# Designing an antibody against ribosomal protein uL6

An exposed protein strand poses a mixed chemical problem. Its backbone needs hydrogen-bond partners when water is displaced, while the side chains around it may be charged, aromatic or aliphatic. An antibody Fv faced such a surface, made of strands, loops and part of a helix, on large ribosomal subunit protein uL6 from Aliarcobacter butzleri. All structures and binding outcomes described here were predicted by computer, and none came from an assay.

Target sequence: MSRIGKKPITIPAGIEVTVNGTLISVKKGNNVSTVETHGRVGIEVANGQVILTRNGDTKESSAFWGTYRALTANAINGLHEGFTKSLEINGVGYRATLKGDILELALGYSHPINYEIPKGLEITVEKNIVSVKGADKQQVGQAAAIIRGFRKPEPYKGKGVKYTDEKIIRKAGKTSKK

Starting design: VH: QVQLQESGPGLVAPSQSLSITCTVSGFSLTKHSVNWVRQPPGKGLEWLGMIWGNGDTSYNSALKSRLSISKDNSKSQVFLKMNSLHTDDTARYYCARLSSNALGYWGQGTTLTVSS VL: DIVLTQSPASLSASVGETVTITCRASGNIFNLLAWYQQKQGKSPQLLVYYASKLADGVPSRFSGSGSGTQYSLKINSLQPDDFGSYYCQHSFMTPYTFGGGTKLEIK

This is the structural model for those sequences.
């Protein structure tokens, strides 16, 4: 397809991208992130850009192209800017407190929950907002999902832990009744 | 490389105190928790306590009146102290690093024998 | 304190068999459960964390499962190197108690 490779990935200043065989390495200072393509895509690094091309014209090769392009773009963005997922803790007596490597969560259980902050992540707490930041988008998402799972939000803006970008269906405004 | 190594007295008389040092390398004690675990001969694992990166501690409920955990971040050392030793305190003592809410890195352990 | 009850306390099995060890918690621990293997005279080694995630270097014949208060470690196609003791441990709230252990012996 002549449209393949028209969407290069720009390499920001301070990021170094190299290719060794089928492995894409993304480096910022001492931090390295890798994407193993297994030869499922063509890879070119030139003129401050990464260009991925599909190997063939099948539905599978198009799916691989999209996957590895997204993984490569995420690796670059993760090292350049980082990924963040934020949670809001709602409820009387509910709170989060940082204790070094532990996020302590008071969520209505008989004792606080002690969630250890995984390697590669940074967690911050401001008021009732818990923010998880890291270079690996999947790791950030997984940690945020675990924290949310300790007390999922009750229906209709109830107590719990929710994603800050989680849309709550407006109650009376969304239904035909008030 | 993450490594932990315990060192202690080996043999101690009853009623005396134990002091075991865990020397760590490959990570910062300000960012990681260290746990103490013991195992009497032929028995299971018993969690003794921990020290978090910020210096807070928590202890085994049954032993907490006799336990103290402290650390020196600059020397990469964690200390376990236990007072009023009994022969039942004879065990292998481990330090281990908490990572992802599990003990992923263990020292080799040091044996304490409490005997007259 | 949360108590972990491991079953069975001992288990005999042959190479090539599949075995399952269970760990029951006295309260919900939200998948904050780890499994360890300990061979005679050695330090424990982490097998599973977060109830189902394999630690680095652990063979895929090991798997963890469960939620709430009920958890299991499954070992497919037992190898000679798999015989030893197994422990569960929670890290939901201190004290981080261990289960009583399961000794897995060759039949």
């Amino acid at each position: 397809m002549s449209r393949i490779g028209k969407k290069p990935i720009t390499i920001p200043a301070g990021i170094e991208v190299t290719v060794n065989g089928t492995l894409i390495s993304v480096k910022k200072g001492n931090n390295v992130s890798t994407v193993e393509t297994h030869g499922r895509v063509g890879i070119e690094v030139a003129n401050g850009q990464v260009i991925l091309t599909r190997n063939g014209d099948t539905k599978e090769s198009s799916a691989f192209w999209g996957t590895y392009r997204a993984l490569t773009a995420n690796a670059i963005n993760g090292l350049h800017e980082g990924f963040t997922k934020s949670l809001e803790i709602n409820g009387v007596g509910y709170r989060a407190t940082l204790k070094g490597d532990i996020l302590e969560l008071a969520l209505g259980y008989s004792h606080p929950i002690n969630y250890e902050i995984p390697k590669g992540l940074e967690i911050t707490v401001e008021k009732n907002i818990v923010s998880v930041k890291g270079a690996d988008k999947q790791q950030v998402g997984q940690a945020a999902a675990i924290i949310r799972g300790f007390r999922k939000p009750e229906p209709y803006k109830g107590k719990g832990v929710k994603y800050t970008d989680e849309k709550i269906i407006r109650k009376a405004g969304k239904t035909s009744k008030k | 490389q993450v490594q932990l190594q315990e060192s202690g007295p080996g043999l101690v008389a009853p009623s005396q105190s134990l002091s075991i040092t865990c020397t760590v390398s490959g990570f910062s004690l300000t960012k990681h928790s260290v746990n103490w675990v013991r195992q009497p001969p032929g028995k299971g694992l018993e969690w003794l306590g921990m020290i978090w990166g910020n210096g807070d501690t928590s202890y085994n409920s049954a032993l907490k009146s006799r336990l103290s955990i402290s650390k020196d971040n600059s020397k990469s050392q964690v200390f376990l102290k236990m007072n009023s030793l009994h022969t039942d305190d004879t065990a292998r003592y481990y330090c281990a690093r908490l990572s992802s809410n599990a003990l992923g890195y263990w020292g080799q352990g040091t044996t304490l024998t409490v005997s007259s | 304190d949360i108590v972990l009850t491991q079953s069975p306390a001992s288990l005999s099995a042959s190479v090539g068999e599949t075995v399952t060890i269970t760990c029951r918690a006295s309260g919900n621990i939200f998948n904050l459960l780890a499994w360890y293997q300990q061979k005679q005279g050695k330090s424990p080694q982490l097998l599973v964390y977060y109830a189902s995630k394999l630690a680095d270097g652990v063979p895929s014949r090991f798997s963890g499962s469960g939620s709430g208060t009920q958890y299991s470690l499954k070992i497919n196609s037992l190898q000679p190197d798999d015989f030893g003791s197994y422990y569960c441990q929670h890290s939901f709230m201190t004290p981080y108690t261990f289960g009583g252990g399961t000794k897995l012996e060759i039949k």

The prefixes H: and L: mark the antibody's heavy and light chains, and target residues have no prefix. Numbering is sequential along each chain and follows no antibody scheme.

In the starting model, the first two heavy-chain loops met target K99, D101 and I102, while CDR-H3 lay along the strand from N114 to E116. The light chain covered a largely hydrophobic patch that included Y109, I113 and F150. Each step made one replacement in the best design so far.

Step 1. Replacing G with R at position H:53, in CDR-H2, was predicted to impair binding. The glycine had only grazed target D101. Arginine might seem a natural partner for that acid, but it could not be placed reliably in the model, so the contacts offered no explanation.

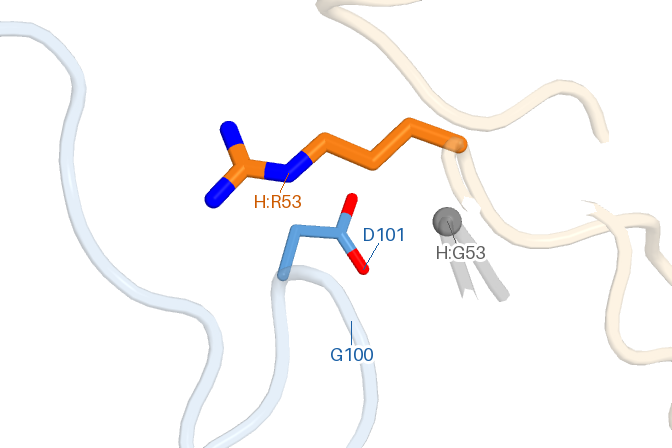
G to R at position H:53, with the old residue in gray, the new one in orange, and target G100 and D101 in blue. Each close-up shows one of several predicted models, with close polar atoms joined by dashes; a bond that most other predictions lack is treated as absent in the text.

Step 2. N to V at position H:101, in CDR-H3, was disfavored by the calculation. The asparagine had hydrogen-bonded to the backbone of N114 and E116 and rested against Y115 and E116. Valine's placement was uncertain, but its side chain cannot form hydrogen bonds, a plausible handicap beside an exposed strand.

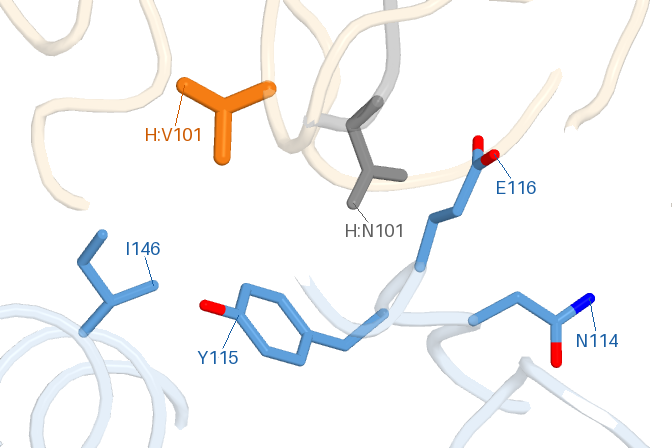
N to V at position H:101, with target N114, Y115, E116 and I146.

Step 3. With S to N at position H:100, in CDR-H3, the modelled interaction got stronger, and the replacement was kept. Both residues bonded to E116 through their own backbone, so the direct contact did not explain the gain. Elsewhere, L:F92 gained contact with F150, while H:N101 lost its bond to N114 and L:Y50 its packing against Y115.

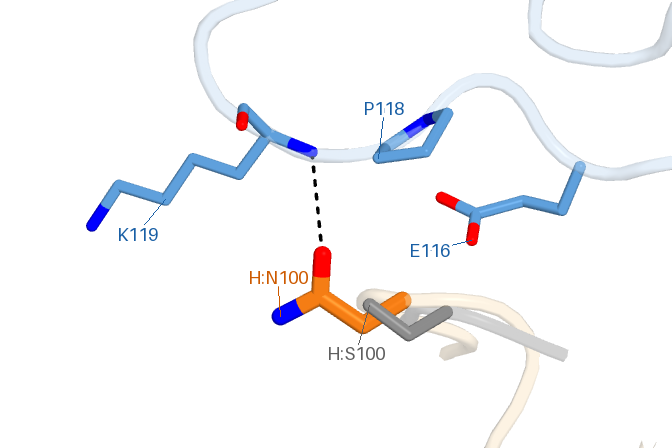
S to N at position H:100, with target E116, P118 and K119.

Step 4. D to G at position H:56, in CDR-H2, was predicted to be tolerated, with about the same result as the best design so far. The aspartate had lain against K99 and formed a salt bridge with it, whereas glycine made no lasting contact. Salt bridges exposed to water often contribute little, which may have applied here. The aspartate stayed.

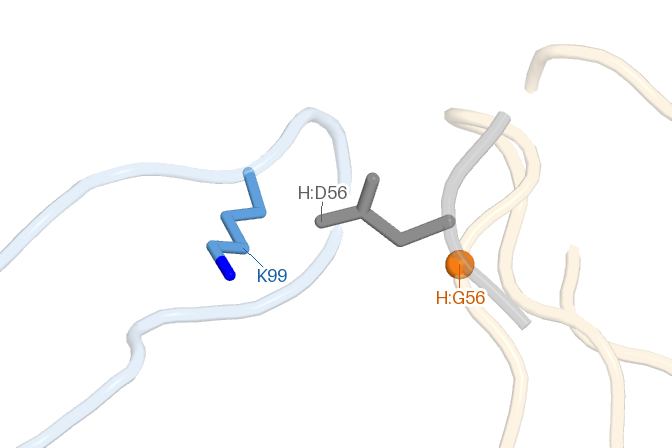
D to G at position H:56, with target K99.

Step 5. The design with L to Y at position H:98, in CDR-H3, was inferior by the score and was set aside. Leucine had sat against E116, and tyrosine had no dependable modelled position. Its larger, rigid ring may have been hard to accommodate, although no contact confirmed this.

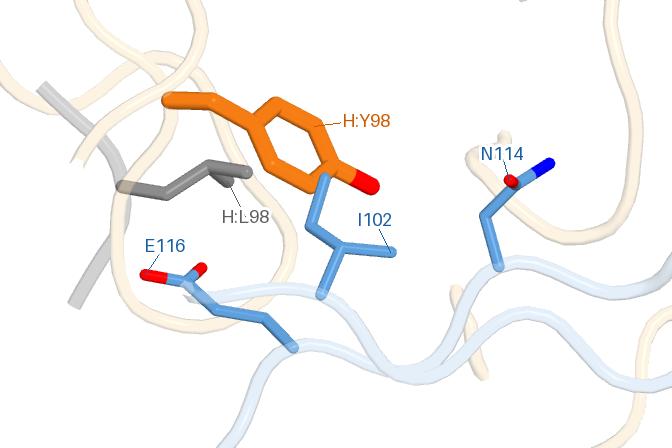
L to Y at position H:98, with target I102, N114 and E116.

Step 6. L to M at position L:32, in CDR-L1, was predicted to improve binding greatly and was carried forward. Leucine had touched Y115 and F150, while methionine kept only F150. Across the interface, H:K31 and H:H32 settled against D101, the latter with a hydrogen bond, as H:W52 lost contact with N114 and H:L98 with E116. The flexible, unbranched methionine may have fitted the F150 ring in a way that let the heavy chain sit better.

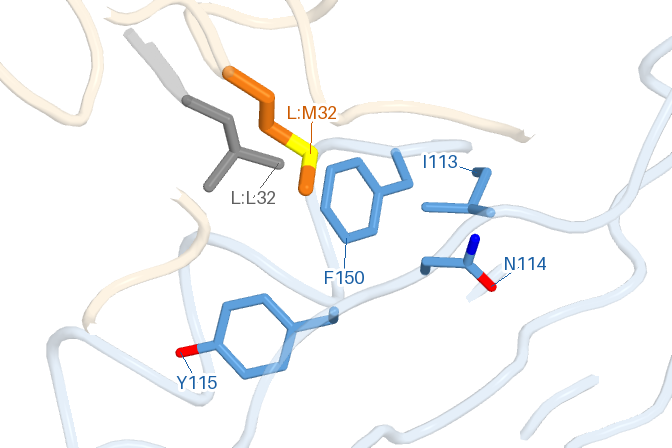
L to M at position L:32, with target I113, N114, Y115 and F150.

Step 7. N to I at position H:101 was predicted to be severely damaging. In the best design so far, the asparagine bonded to the backbone of both N114 and E116, whereas isoleucine merely brushed E116. The bond from H:H32 to D101 also disappeared. As with valine, a branched hydrocarbon probably left the strand's polar groups without a partner.

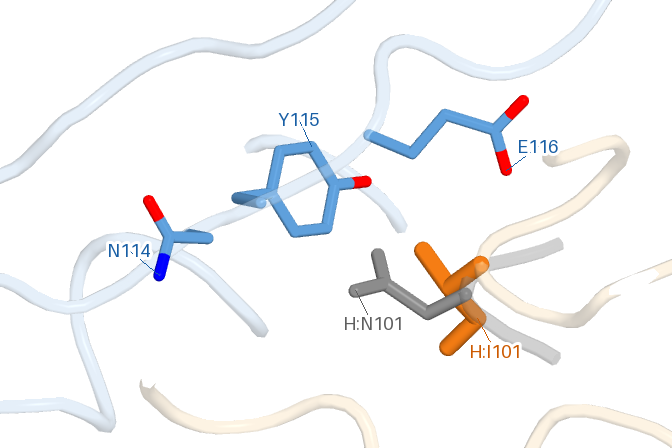
N to I at position H:101, with target N114, Y115 and E116.

Step 8. After Y to R at position L:50, in CDR-L2, the modelled interaction got much weaker. Tyrosine had made only glancing contact with Y115 and E116, and arginine skimmed E116 and P118 without forming a salt bridge. Packing was lost between CDR-H1 and D101, and between H:N101 and Y115. An unpaired charge here may have unsettled the wider interface.

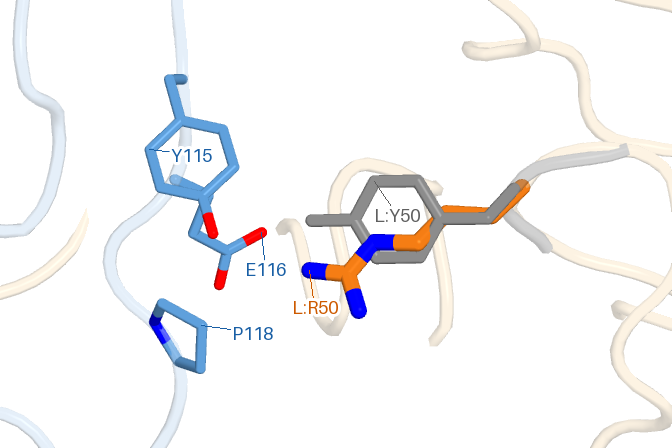
Y to R at position L:50, with target Y115, E116 and P118.

Step 9. The calculation disfavored T to D at position L:94, in CDR-L3. Threonine had lightly touched H111 and N114, and aspartate just reached H111. Some packing was gained elsewhere, but H:K31 and H:H32 lost their hydrogen bonds to D101. The cost may therefore have been indirect, since little changed locally.

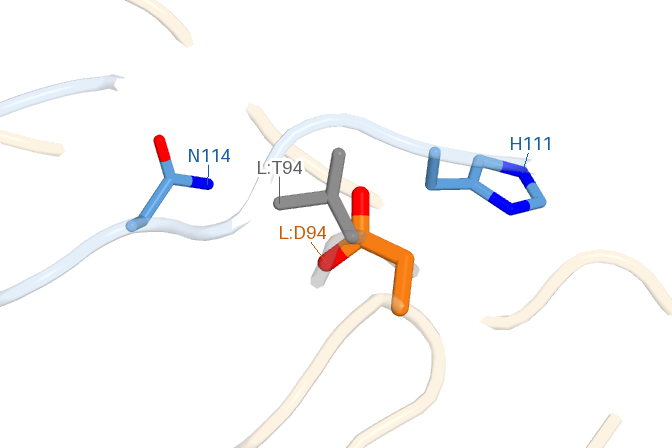
T to D at position L:94, with target H111 and N114.

Step 10. F to L at position L:30, in CDR-L1, was predicted to impair binding. Phenylalanine had covered Y109, G149 and F150. Leucine held on to the aromatic residues but not G149, and contacts from CDR-H1 to D101 were also lost. Because glycine has no side chain, it leaves a shallow surface that a flat ring probably covered better.

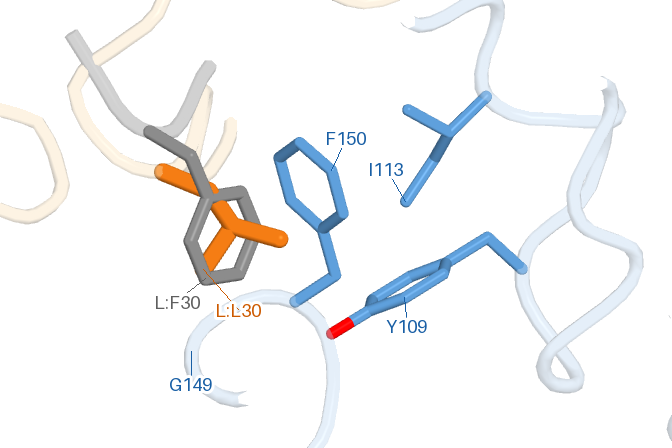
F to L at position L:30, with target Y109, I113, G149 and F150.

Step 11. N to R at position H:101 gave a design that was far inferior by the score. Asparagine had been anchored to the target backbone, but the model did not settle on a position for arginine. Although arginine can donate hydrogen bonds, its length and charge probably suited this spot poorly, even with acidic E116 nearby.

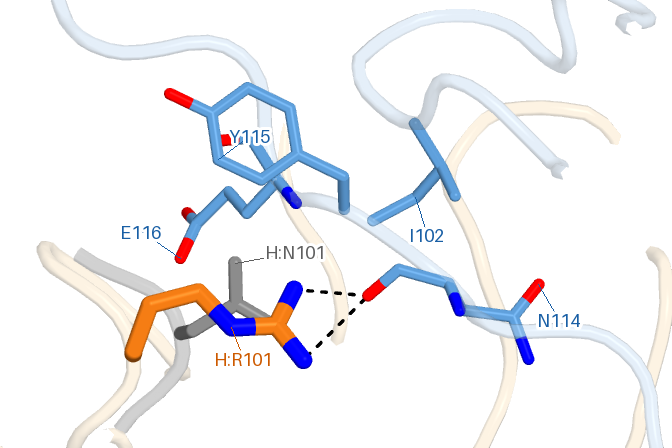
N to R at position H:101, with target I102, N114, Y115 and E116.

Step 12. Y to F at position L:50 left predicted binding essentially unchanged and was not adopted. Where tyrosine had hardly engaged the target, phenylalanine leaned on I146. L:M32 gained contact with Y115, while H:N101 lost its bond to N114. Together with the arginine result, this suggested that the hydroxyl was dispensable as long as a neutral ring remained.

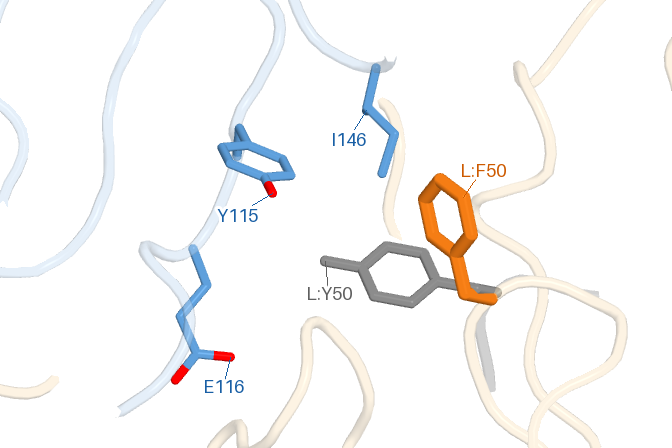
Y to F at position L:50, with target Y115, E116 and I146.

Step 13. With N to H at position H:101, the modelled interaction got weaker. Histidine preserved the packing against Y115 and E116 and the hydrogen bonds to E116, but it missed the backbone of N114. CDR-H1 also lost hydrogen bonds to D101. The ring seemed to be only a partial substitute for an amide.

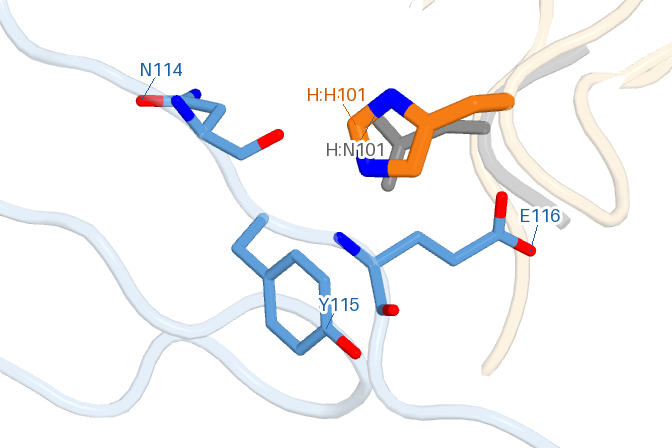
N to H at position H:101, with target N114, Y115 and E116.

Step 14. N to Q at position H:101 was predicted to be advantageous and became part of the best design so far. Glutamine, an amide one carbon longer, retained the bonds to the backbone of both N114 and E116. It gave up packing against Y115 and E116, and other contacts were lost, including that of L:F30 with G149. The preserved amide probably explained why glutamine fitted, but the contacts did not show why it surpassed asparagine.

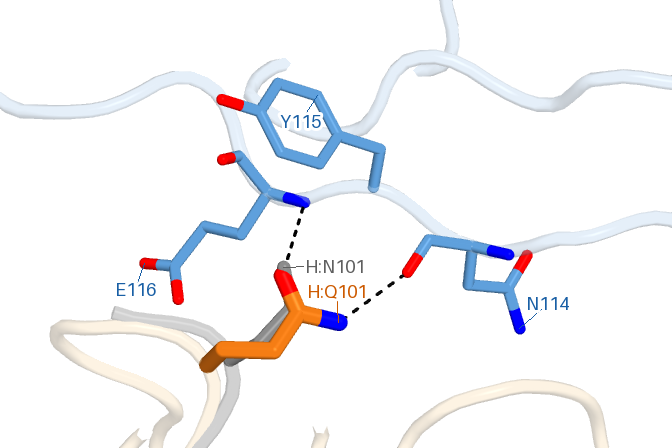
N to Q at position H:101, with target N114, Y115 and E116.

Step 15. F to E at position L:30 was disfavored by the calculation. Phenylalanine had lain against Y109 and F150, whereas glutamate reached only F150, and L:F92 also lost touch with Y109. A carboxylate is costly to remove from water and, like leucine, lacks the broad ring that this patch appeared to prefer.

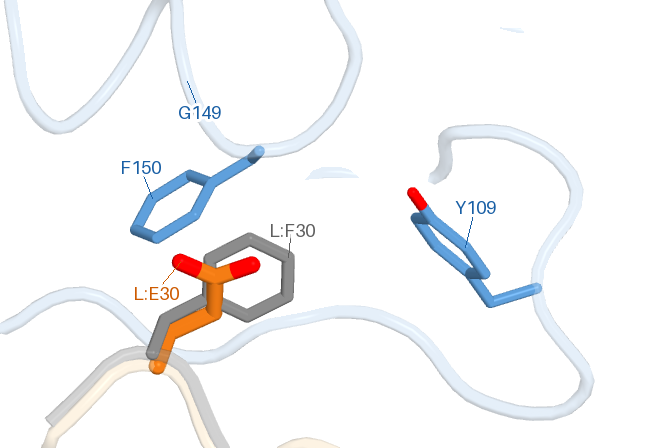
F to E at position L:30, with target Y109, G149 and F150.

Step 16. F to L at position L:92, in CDR-L3, was predicted to be tolerated, with no clear gain, so phenylalanine remained. Leucine lost the ring's contacts with Y109 and F150, and L:F30 and L:M93 also parted from Y109. It kept the packing against I113 and the backbone-to-backbone hydrogen bond with N114, which may have been the more important roles of this position.

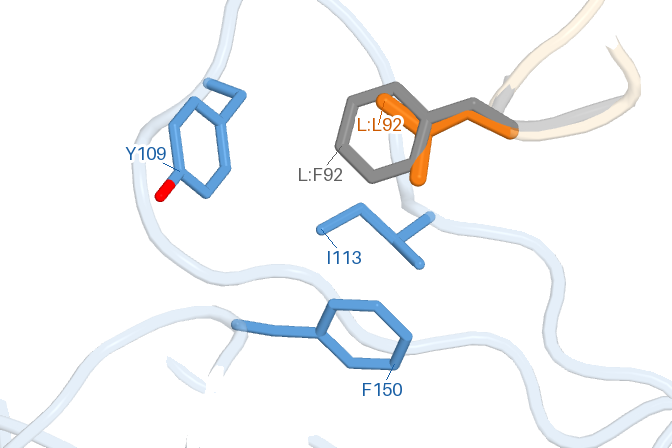
F to L at position L:92, with target Y109, I113 and F150.

The best design overall combined S to N at position H:100, L to M at position L:32 and N to Q at position H:101. It was far superior to the starting design by the score, and its interface was predicted with confidence.

Final design: VH: QVQLQESGPGLVAPSQSLSITCTVSGFSLTKHSVNWVRQPPGKGLEWLGMIWGNGDTSYNSALKSRLSISKDNSKSQVFLKMNSLHTDDTARYYCARLSNQALGYWGQGTTLTVSS VL: DIVLTQSPASLSASVGETVTITCRASGNIFNMLAWYQQKQGKSPQLLVYYASKLADGVPSRFSGSGSGTQYSLKINSLQPDDFGSYYCQHSFMTPYTFGGGTKLEIK

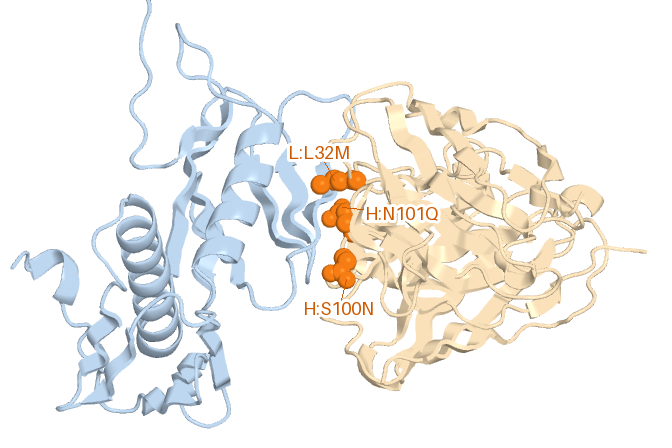
The final complex, with the target in pale blue, the antibody in pale orange and the side chains that differ from the start as orange spheres.

The predictions favored a binder that met the target's strand with hydrogen bonds. At H:101, this meant a neutral amide, preferably glutamine, reaching the backbone of N114 and E116. The backbones of H:N100 and L:F92 held the same strand. Beside it, the calculation favored nonpolar cover for Y109, I113 and F150: an aromatic ring at L:30, flexible methionine at L:32, and either phenylalanine or leucine at L:92. Hydrogen bonds from CDR-H1 to D101 accompanied the best designs, though no replacement tested them directly, while the salt bridge from H:D56 to K99 appeared dispensable.

The predictions argued against branched hydrocarbons, histidine or arginine at H:101, tyrosine at H:98 and leucine at L:30. They also disfavored the new charges tried at H:53, L:30, L:50 and L:94, even where an opposite charge lay nearby. On this surface, the predicted gains came from modest changes in length and shape that preserved each side chain's chemical character.